Questions and Answers on a Nanobody Facing a Greasy, Acidic Helical Surface

How can one small surface satisfy two kinds of chemistry at once? The site is mostly helical. One part is nonpolar and centers on an exposed tryptophan, while the neighboring part carries several acidic side chains. A binder needs nonpolar groups that fit against the first part and polar or positively charged groups for the second, and the two sets sit close enough to disturb each other.

The target is a nucleotidyltransferase domain-containing protein from Cytophagaceae, and the binder is a nanobody. The structures and the binding effects described here are all computed from models, and no experiment has tested them.

Target sequence: MNKYGLDNDVLAEIAAIFEQYPPVSRVVLFGSRAMGTHRPGSDIDLAIEGDDLGLWDIVNLLDALEELDLLYSFDLLNRQNIAEPALIDHINRVGVPIYNRLPVTAS
Starting nanobody: DVQLVESGGGLVQPGGSLRLSCAASESIAGIFAMAWYRQGPGEQRELVAVITRRGTPLYADSVKGRFTISRDNAKNMVYLLMSNLRPEDTAVYYCNRGEREPWGQGTQVTVSS

This is the structural model for those sequences.
């Protein structure tokens, strides 16, 4: 169990969902878990970065994460659609990358 | 293919409420995430609300706080509760499982005084 209340096996399962969804390039954990102020029942707050993501993409990812049956609730946001300055500042200050897609061709 | 039948539309005054229903011909509502779309006069069809297989809803910004999507997997039904309706909500409303053929005939919602 790491300082975000999520062990490495849980983080690996989550990352695998995003790896199987090519439009996603990066996922950032934010909120109480990123700050270390979470409770055991706190949401897993994720900001999703990627190419041309829409509402259906967020639904598909959330639907897949829910099927992991990890007893966690997820809150997914499309990073490019976040307009509130306070939320943007929060993610920039405390956000923890938990998934980064590697380029197909290493250069 | 799954047939989808929308119902519950009608004429309502601004500020009014309507509950739309979507009946699927087969037991696939619990197998797919489901959505409501709408198409206004001369406009493109736009996504309004979606709900995951486990019932978690997501909404377009234009309807957030006014519309509620839900599903009853046992009855193979999806619902859209529309509150505080505005003239710009006037459209034909469709349900679907991710913009896949076939579409139903839709149900007309008209918001006018």
């Amino acid at each position: 169990m790491n300082k975000y209340g999520l062990d490495n096996d849980v983080l690996a399962e989550i990352a695998a969902i995003f790896e199987q969804y090519p439009p996603v390039s990066r996922v950032v954990l934010f909120g109480s878990r990123a700050m270390g102020t979470h409770r055991p029942g706190s949401d897993i707050d994720l900001a999703i970065e990627g190419d041309d993501l829409g509402l259906w993409d967020i639904v598909n990812l959330l639907d897949a994460l829910e099927e992991l049956d990890l007893l966690y609730s997820f809150d997914l946001l499309n990073r490019q659609n976040i307009a509130e300055p306070a939320l943007i500042d929060h993610i920039n200050r405390v956000g923890v990358p938990i998934y980064n897609r590697l380029p197909v061709t290493a250069s | 293919d799954v047939q989808l039948v929308e119902s519950g539309g009608g004429l309502v005054q601004p500020g009014g409420s309507l509950r739309l229903s979507c009946a699927a011909s087969e037991s696939i509502a619990g197998i797919f995430a489901m959505a409501w779309y709408r198409q206004g006069p001369g406009e493109q069809r736009e996504l309004v609300a979606v709900i995951t297989r486990r019932g978690t809803p997501l909404y377009a910004d234009s309807v957030k706080g006014r519309f509620t999507i839900s599903r009853d997997n046992a009855k193979n039904m999806v619902y859209l509760l529309m509150s505080n309706l505005r003239p710009e909500d006037t459209a034909v409303y469709y349900c679907n499982r991710g913009e896949r053929e076939p579409w139903g005939q839709g149900t007309q919602v008209t918001v006018s005084s």

Residues are numbered sequentially along each chain, not by an antibody scheme. On the target, Leu55, Trp56, Ile58, Val59 and Leu62 form the nonpolar part, and Asp63, Glu66, Glu67 and Asp69 the acidic part. In the starting model, the binder's Ala33, Ala35, Leu47, Val50 and Leu58 cover the nonpolar part. Its Thr52, Arg53, Arg54 and Thr56 reach the acidic residues, and the two threonines also touch Leu62. This design is the first reference.

Q: Arg54 lies in the binder's CDR2. What does R54K do, keeping the positive charge on a different side chain?

A: The modelled interface improves, and this mutant becomes the reference. Arg54 hydrogen-bonds to the backbone of Glu66 and forms salt bridges with Glu67 and Asp69. Lys54 keeps only the Asp69 salt bridge, while resting against Glu66 and Glu67. The contact list gets no richer, so it does not explain the gain.

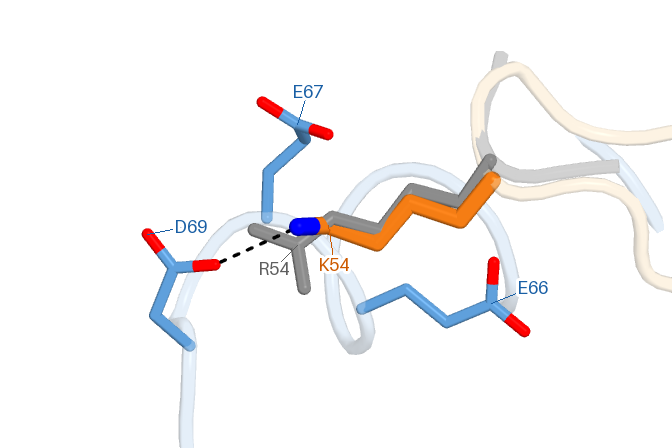
Close-up of R54K with target residues Glu66, Glu67 and Asp69; the old side chain is gray, the new one orange and the target's residues blue. Only one of the repeated predictions is pictured each time, with dashes for its possible hydrogen bonds; some don't hold up in repeat predictions, and the text doesn't count them.

Q: Val50 is also in CDR2. What follows from V50A, which trims a nonpolar side chain?

A: The mutation is predicted to strengthen binding by a large margin, and it is carried forward. Val50 touches the target's Trp56 and Val59, and Ala50 touches the same two. Elsewhere, the binder's Lys54 gains a salt bridge with Glu67. A smaller side chain probably fits better in this spot.

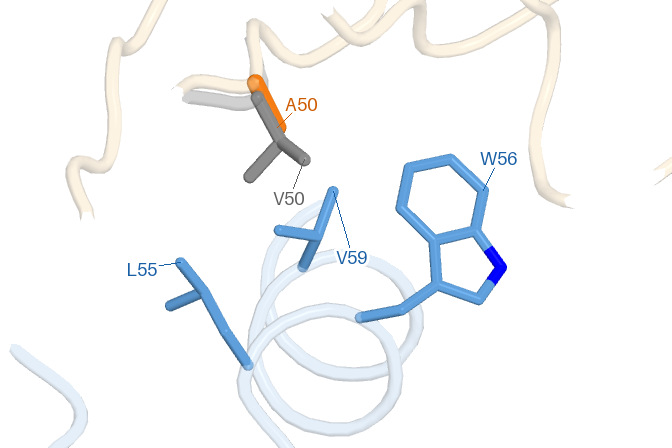
Close-up of V50A with target residues Leu55, Trp56 and Val59.

Q: Position 50 now holds alanine. What if A50W puts a large aromatic there?

A: The predicted effect is strongly negative, and the reference stays as it was. Ala50 lies against Trp56 and Val59, but with Trp50 the model finds no reliable placement for the binder, so there are no new contacts to read. The likely problem is bulk.

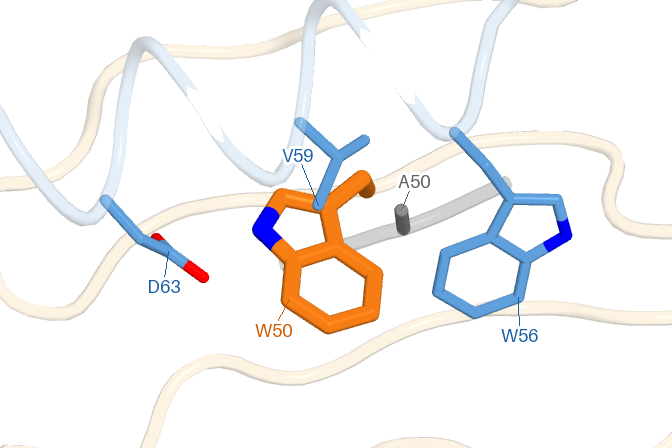
Close-up of A50W with target residues Trp56, Val59 and Asp63.

Q: The mutant A33P/Y59P places one proline in CDR1 and another in CDR2. How does the pair fare?

A: It is predicted to bind better, and both mutations enter the reference. Ala33 touches Asp63; Pro33 touches Asp63 and Trp56. At position 59, tyrosine and proline alike only graze Leu55. Lys54 trades its Glu67 salt bridge for a hydrogen bond to the backbone of Glu66. The added nonpolar contact with Trp56 may help, but the pair does not show which proline matters.

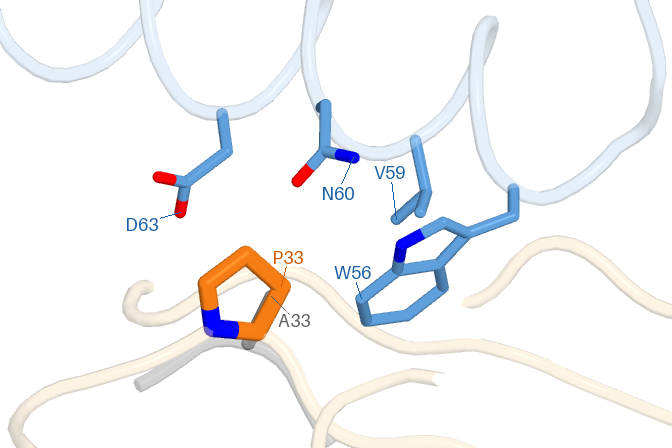
Close-up of A33P with target residues Trp56, Val59, Asn60 and Asp63.

Q: Ile51 is a nonpolar CDR2 residue. Does I51R, with its long charged chain, suit the site?

A: The modelled interface deteriorates, and the mutation is dropped. Ile51 makes a slight contact with Val59, and Arg51 makes no lasting one. Leu58 also loses Leu55 and Ile58. Lys54 regains its salt bridge with Glu67 but gives up the hydrogen bond to the Glu66 backbone. The lost nonpolar contact probably outweighs that exchange.

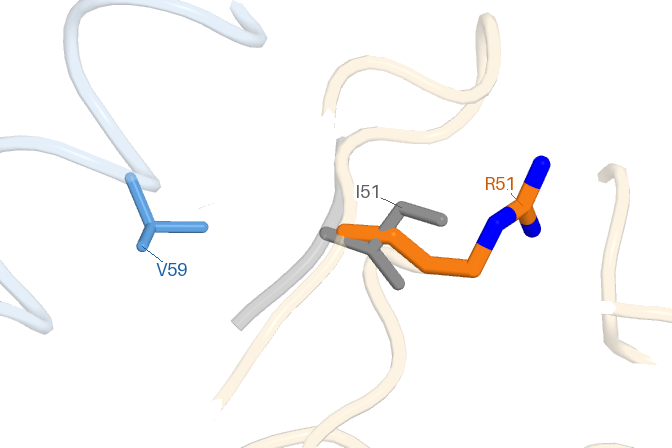
Close-up of I51R with target residue Val59.

Q: Gly98 sits in CDR3 and has no side chain. What does G98F bring?

A: The mutant is predicted to bind worse, so the reference is kept. Gly98 only brushes Trp56, whereas Phe98 lies firmly against it. In exchange, Pro33 loses Trp56, Leu58 loses Leu55, and Lys54 swaps its hydrogen bond to the Glu66 backbone for contact with Glu67. One new aromatic contact seems not to repay the losses around it.

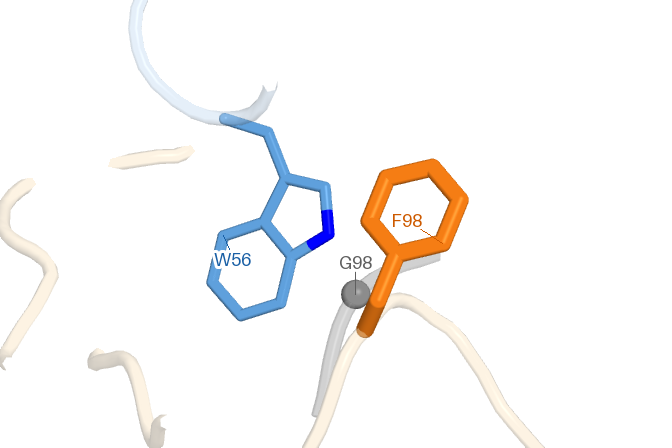
Close-up of G98F with target residue Trp56.

Q: What happens when L58M exchanges one nonpolar CDR2 side chain for another?

A: The predicted effect is neutral, and the reference does not change. Leu58 touches Leu55, Ile58, Val59 and Leu62, and Met58 touches all four as well. The two side chains are similar in size and polarity, which probably explains the tie.

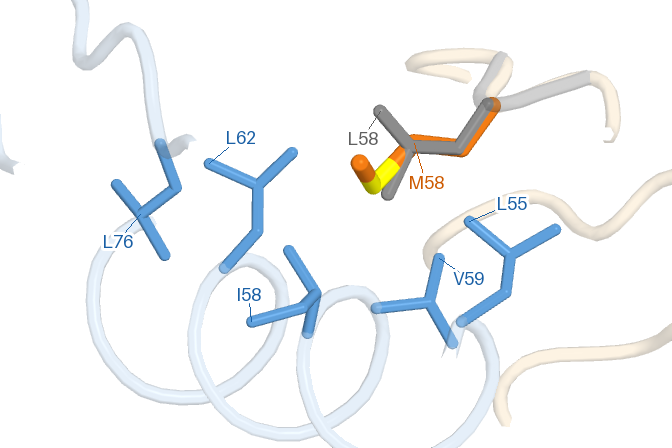
Close-up of L58M with target residues Leu55, Ile58, Val59, Leu62 and Leu76.

Q: The mutant A50T/T56V makes one CDR2 position more polar and another less so. What is the result?

A: It is predicted to weaken binding greatly, and neither mutation is kept. Thr50 holds the Trp56 and Val59 contacts of Ala50 and adds Leu55. Val56 still touches Leu62 and now Glu66, but loses the hydrogen bond that Thr56 makes to Glu66. That loss may contribute, yet it hardly accounts for so large a drop, and the two mutations cannot be told apart.

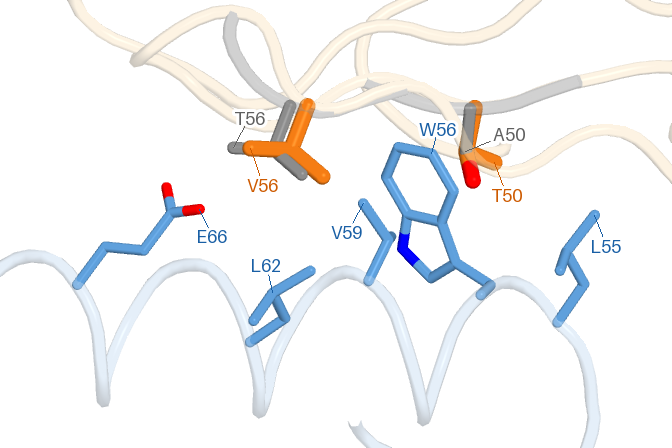
Close-up of A50T/T56V with target residues Leu55, Trp56, Val59, Leu62 and Glu66.

Q: Next comes T52K/K54I, which moves the positive charge from one CDR2 position to another. Does the site accept it?

A: The modelled interaction gets much weaker, and the reference stands. Thr52 touches Leu62, Asp63 and Glu66 and hydrogen-bonds to Glu66; Lys54 forms the Asp69 salt bridge and bonds to the Glu66 backbone. The mutant has no dependable modelled position. Ile54 cannot form a salt bridge, a plausible part of the trouble, but the share of each mutation is unknown.

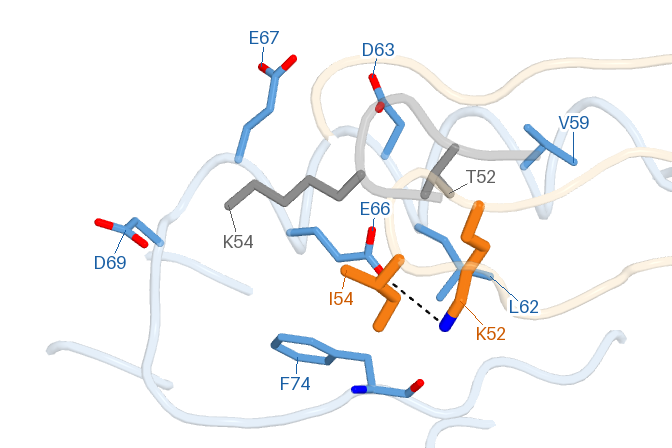
Close-up of T52K/K54I with target residues Val59, Leu62, Asp63, Glu66, Glu67, Asp69 and Phe74.

Q: Pro33 in CDR1 is compact. Would P33W, offering a broad aromatic surface, do more?

A: The predicted effect is negative, and strongly so; proline stays. Pro33 touches Trp56 and Asp63, while the Trp33 mutant settles into no trustworthy arrangement on the target. Tryptophan is probably too large here.

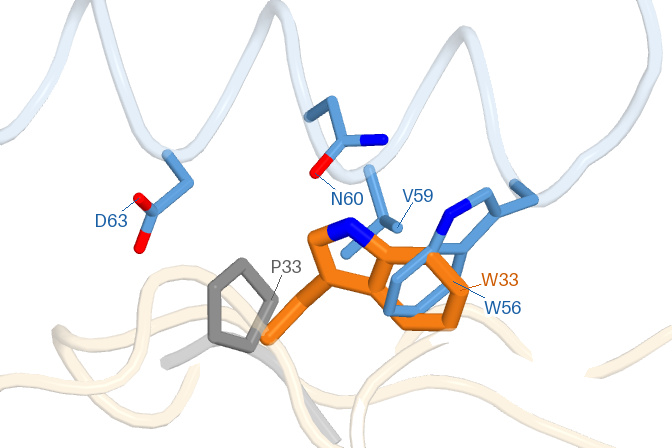
Close-up of P33W, laid onto the earlier design's pose, with target residues Trp56, Val59, Asn60 and Asp63.

Q: How does the site respond to A50K/G98D, which adds a positive charge in CDR2 and a negative one in CDR3?

A: Binding is predicted to be far worse, and the reference is retained. Ala50 rests against Trp56 and Val59, and Gly98 has a marginal contact with Trp56. The model cannot place the mutant with any confidence. Charged side chains are probably a poor match for these nonpolar neighbors, though which mutation does the harm is not isolated.

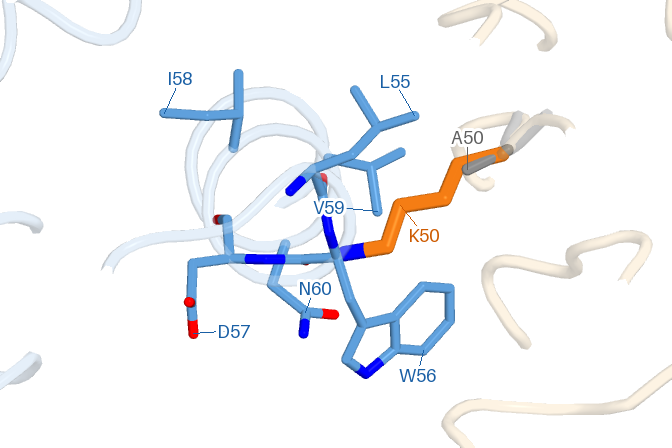
Close-up of A50K, laid onto the earlier design's pose, with target residues Leu55, Trp56, Asp57, Ile58, Val59 and Asn60.

Q: I51L/L58I swaps leucine and isoleucine in opposite directions at two CDR2 positions. Is that harmless?

A: No, the modelled interface deteriorates, and the pair is set aside. Leu51 loses the slight Val59 contact of Ile51. Ile58 keeps Val59 and Leu62 but not Leu55 or Ile58 of the target. Pro33 and Ala50 also lose Trp56, and Lys54 its hydrogen bond to the Glu66 backbone. Reduced nonpolar contact is the likely reason, with the blame still shared.

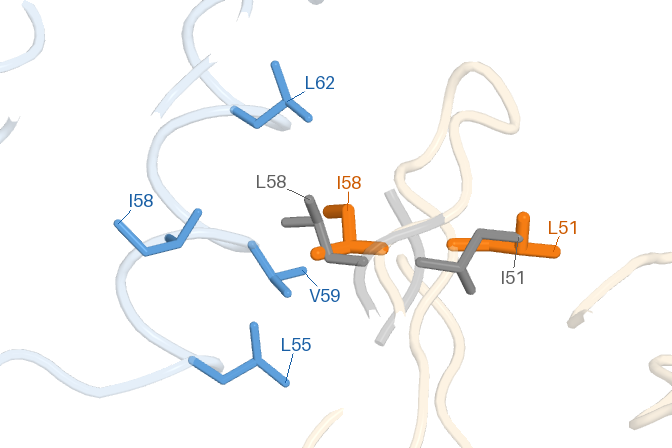
Close-up of I51L/L58I with target residues Leu55, Ile58, Val59 and Leu62.

Q: What does I51L do alone?

A: It is predicted to bind worse, so Ile51 remains. Leu51 again misses Val59, and Pro33, Ala35 and Ala50 all lose contact with Trp56. This mutation is therefore enough to cause a decline without L58I. Since both side chains are nonpolar, shape probably matters here.

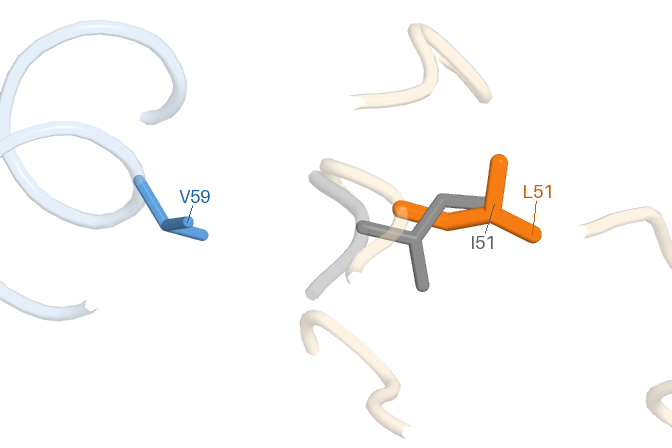
Close-up of I51L with target residue Val59.

Q: M34P/R97L changes a CDR1 residue and a CDR3 residue together. What comes of it?

A: The modelled interaction gets weaker, and the reference is unchanged. Met34 and Arg97 each touch Trp56 only lightly, and their replacements make no stable contact. Phe32 gains Trp56 and Pro33 gains Val59, but Pro33 loses Trp56, Leu58 loses Leu55, and Lys54 loses its hydrogen bond to the Glu66 backbone. The losses probably outweigh the gains, without showing which mutation is responsible.

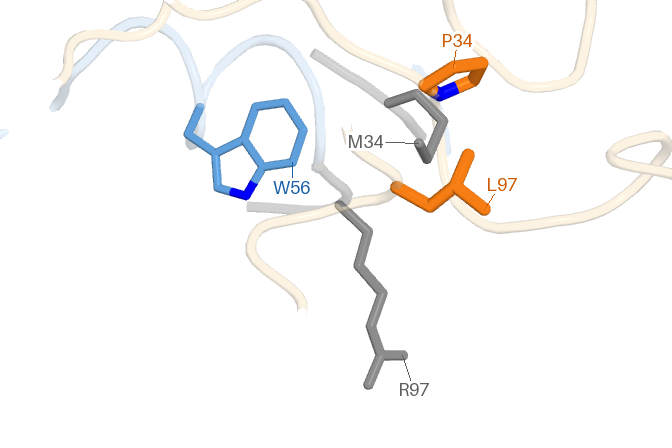
Close-up of M34P/R97L with target residue Trp56.

Q: Does Arg97 in CDR3 need its long charged chain? R97A removes it.

A: The predicted binding is essentially unchanged, and the reference carries on as before. Ala97 keeps the same faint contact with Trp56 that Arg97 has. Pro33 gains Val59, while Ala50 loses Trp56. The arginine's charge probably contributes little here.

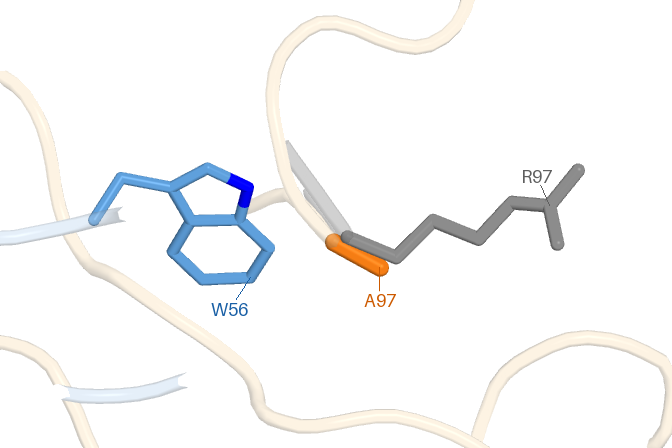
Close-up of R97A with target residue Trp56.

Q: What if P33D puts a small acidic side chain in CDR1?

A: Binding is predicted to weaken severely, and Pro33 is kept. Asp33 still touches Trp56 and Asp63, and adds Val59; Tyr37 even gains a hydrogen bond to Trp56. But Asp33 brings a negative charge close to the target's Asp63, and repulsion is the likely cost. Ala50 loses Trp56, Arg53 no longer rests against Asp63, and Leu58 loses Leu55.

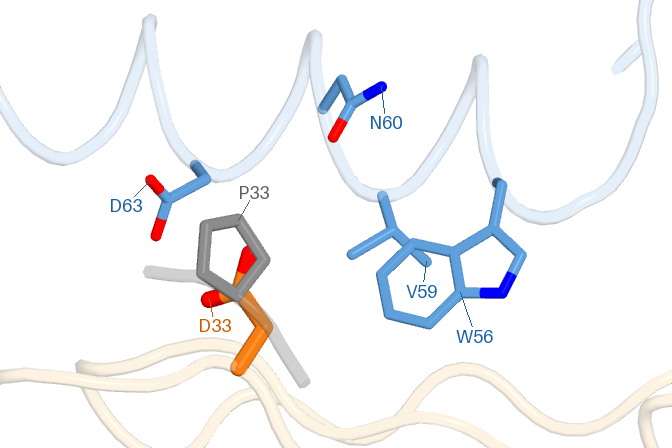
Close-up of P33D with target residues Trp56, Val59, Asn60 and Asp63.

Q: Can R97Y make use of an aromatic ring in CDR3?

A: The predicted effect is flat, and the reference holds. Tyr97, like Arg97, has only a fleeting contact with Trp56. With so little contact on either side, the choice of side chain probably matters little.

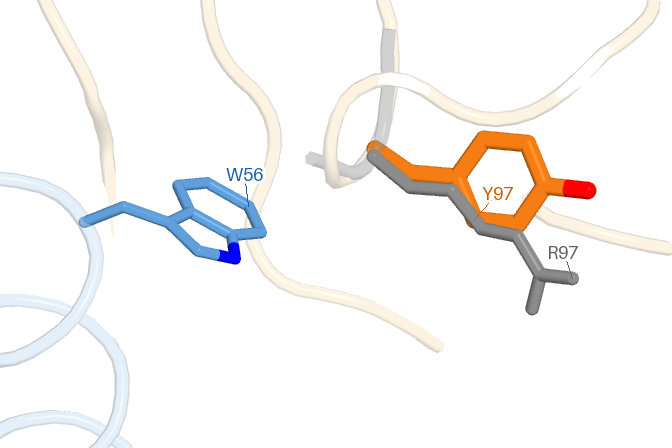
Close-up of R97Y with target residue Trp56.

Q: Arg53 in CDR2 faces the acidic residues. Can R53H do the same work?

A: The mutant is predicted to bind worse, and Arg53 stays. Arg53 forms salt bridges with Asp63 and Glu67, and its backbone hydrogen-bonds to Asp63. His53 keeps the backbone bond and makes hydrogen bonds to both acids, but the salt bridges are gone. Histidine is mostly uncharged at neutral pH, which probably explains the decline.

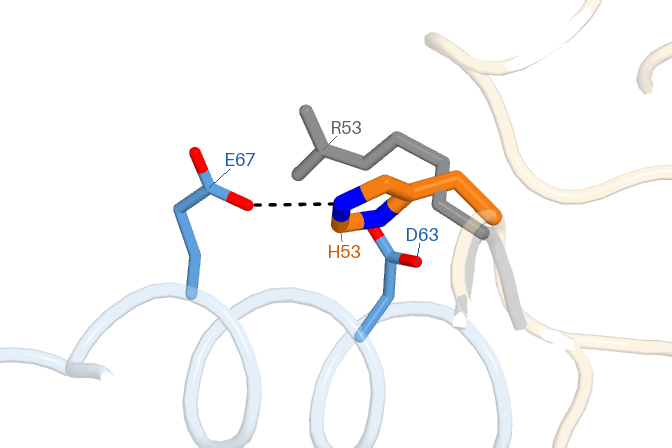
Close-up of R53H with target residues Asp63 and Glu67.

Q: P33Y/T56M enlarges a CDR1 side chain and replaces a polar CDR2 one. How does it do?

A: The modelled interface deteriorates sharply, and the reference is not replaced. Pro33 touches Trp56 and Asp63; Thr56 touches Leu62 and hydrogen-bonds to Glu66. No convincing bound arrangement emerges for the mutant. Tyrosine's size is a plausible cause, but the pair leaves the role of T56M open.

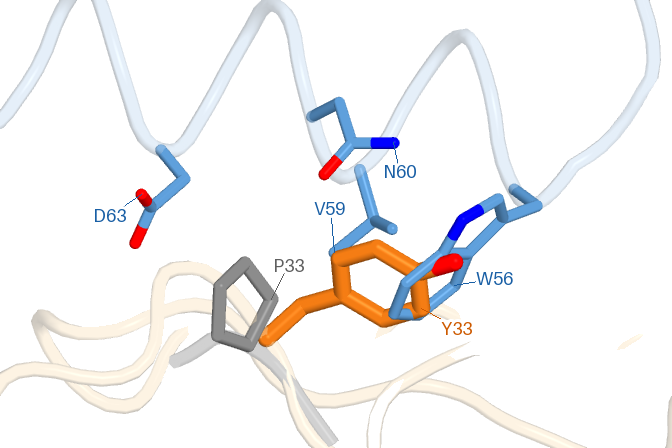
Close-up of P33Y, laid onto the earlier design's pose, with target residues Trp56, Val59, Asn60 and Asp63.

The best design overall is the reference that stands at the end, carrying R54K, V50A, A33P and Y59P. It is predicted to bind far better than the starting nanobody.

Best design: DVQLVESGGGLVQPGGSLRLSCAASESIAGIFPMAWYRQGPGEQRELVAAITRKGTPLPADSVKGRFTISRDNAKNMVYLLMSNLRPEDTAVYYCNRGEREPWGQGTQVTVSS

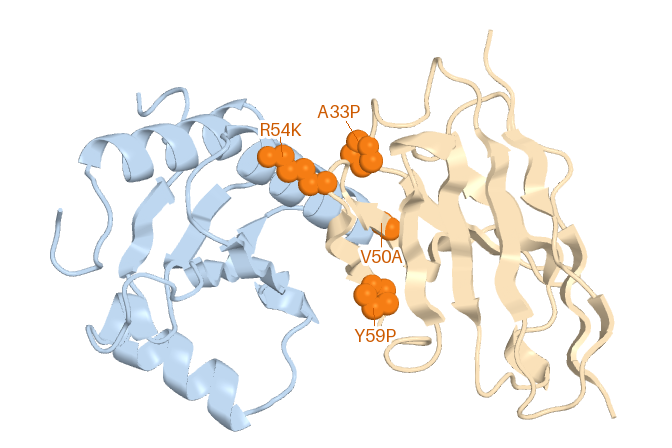
The whole final complex, with the target pale blue, the binder pale orange and the side chains that differ from the start as orange spheres.

What does this target want from a binder? Around Trp56, the predictions favor compact nonpolar side chains. Position 50 does best with alanine: valine is predicted to be much weaker and tryptophan fails, while threonine and lysine fail only in pairs. At position 33, proline is favored, although it arrived together with Y59P. Aspartate and tryptophan are best avoided there, and tyrosine is suspect from a pair. Leu58 spans the nonpolar patch, and methionine serves equally well. Ile51 touches little, yet both replacements are predicted to weaken binding. Ala35 and Leu47 also touch Trp56 but were never varied.

Toward the acidic residues, the predictions favor positive charge at two positions: arginine at 53, where histidine falls short, and lysine at 54, ahead of arginine. Thr52 and Thr56 each combine contact with Leu62 and a hydrogen bond to Glu66. They are worth keeping, though they were changed only in pairs.

In CDR3, position 97 tolerates alanine or tyrosine, so it offers freedom more than gain. Glycine is preferred over phenylalanine at 98. Above all, the predictions advise against bulk at positions 33 and 50, and against negative charge beside Asp63.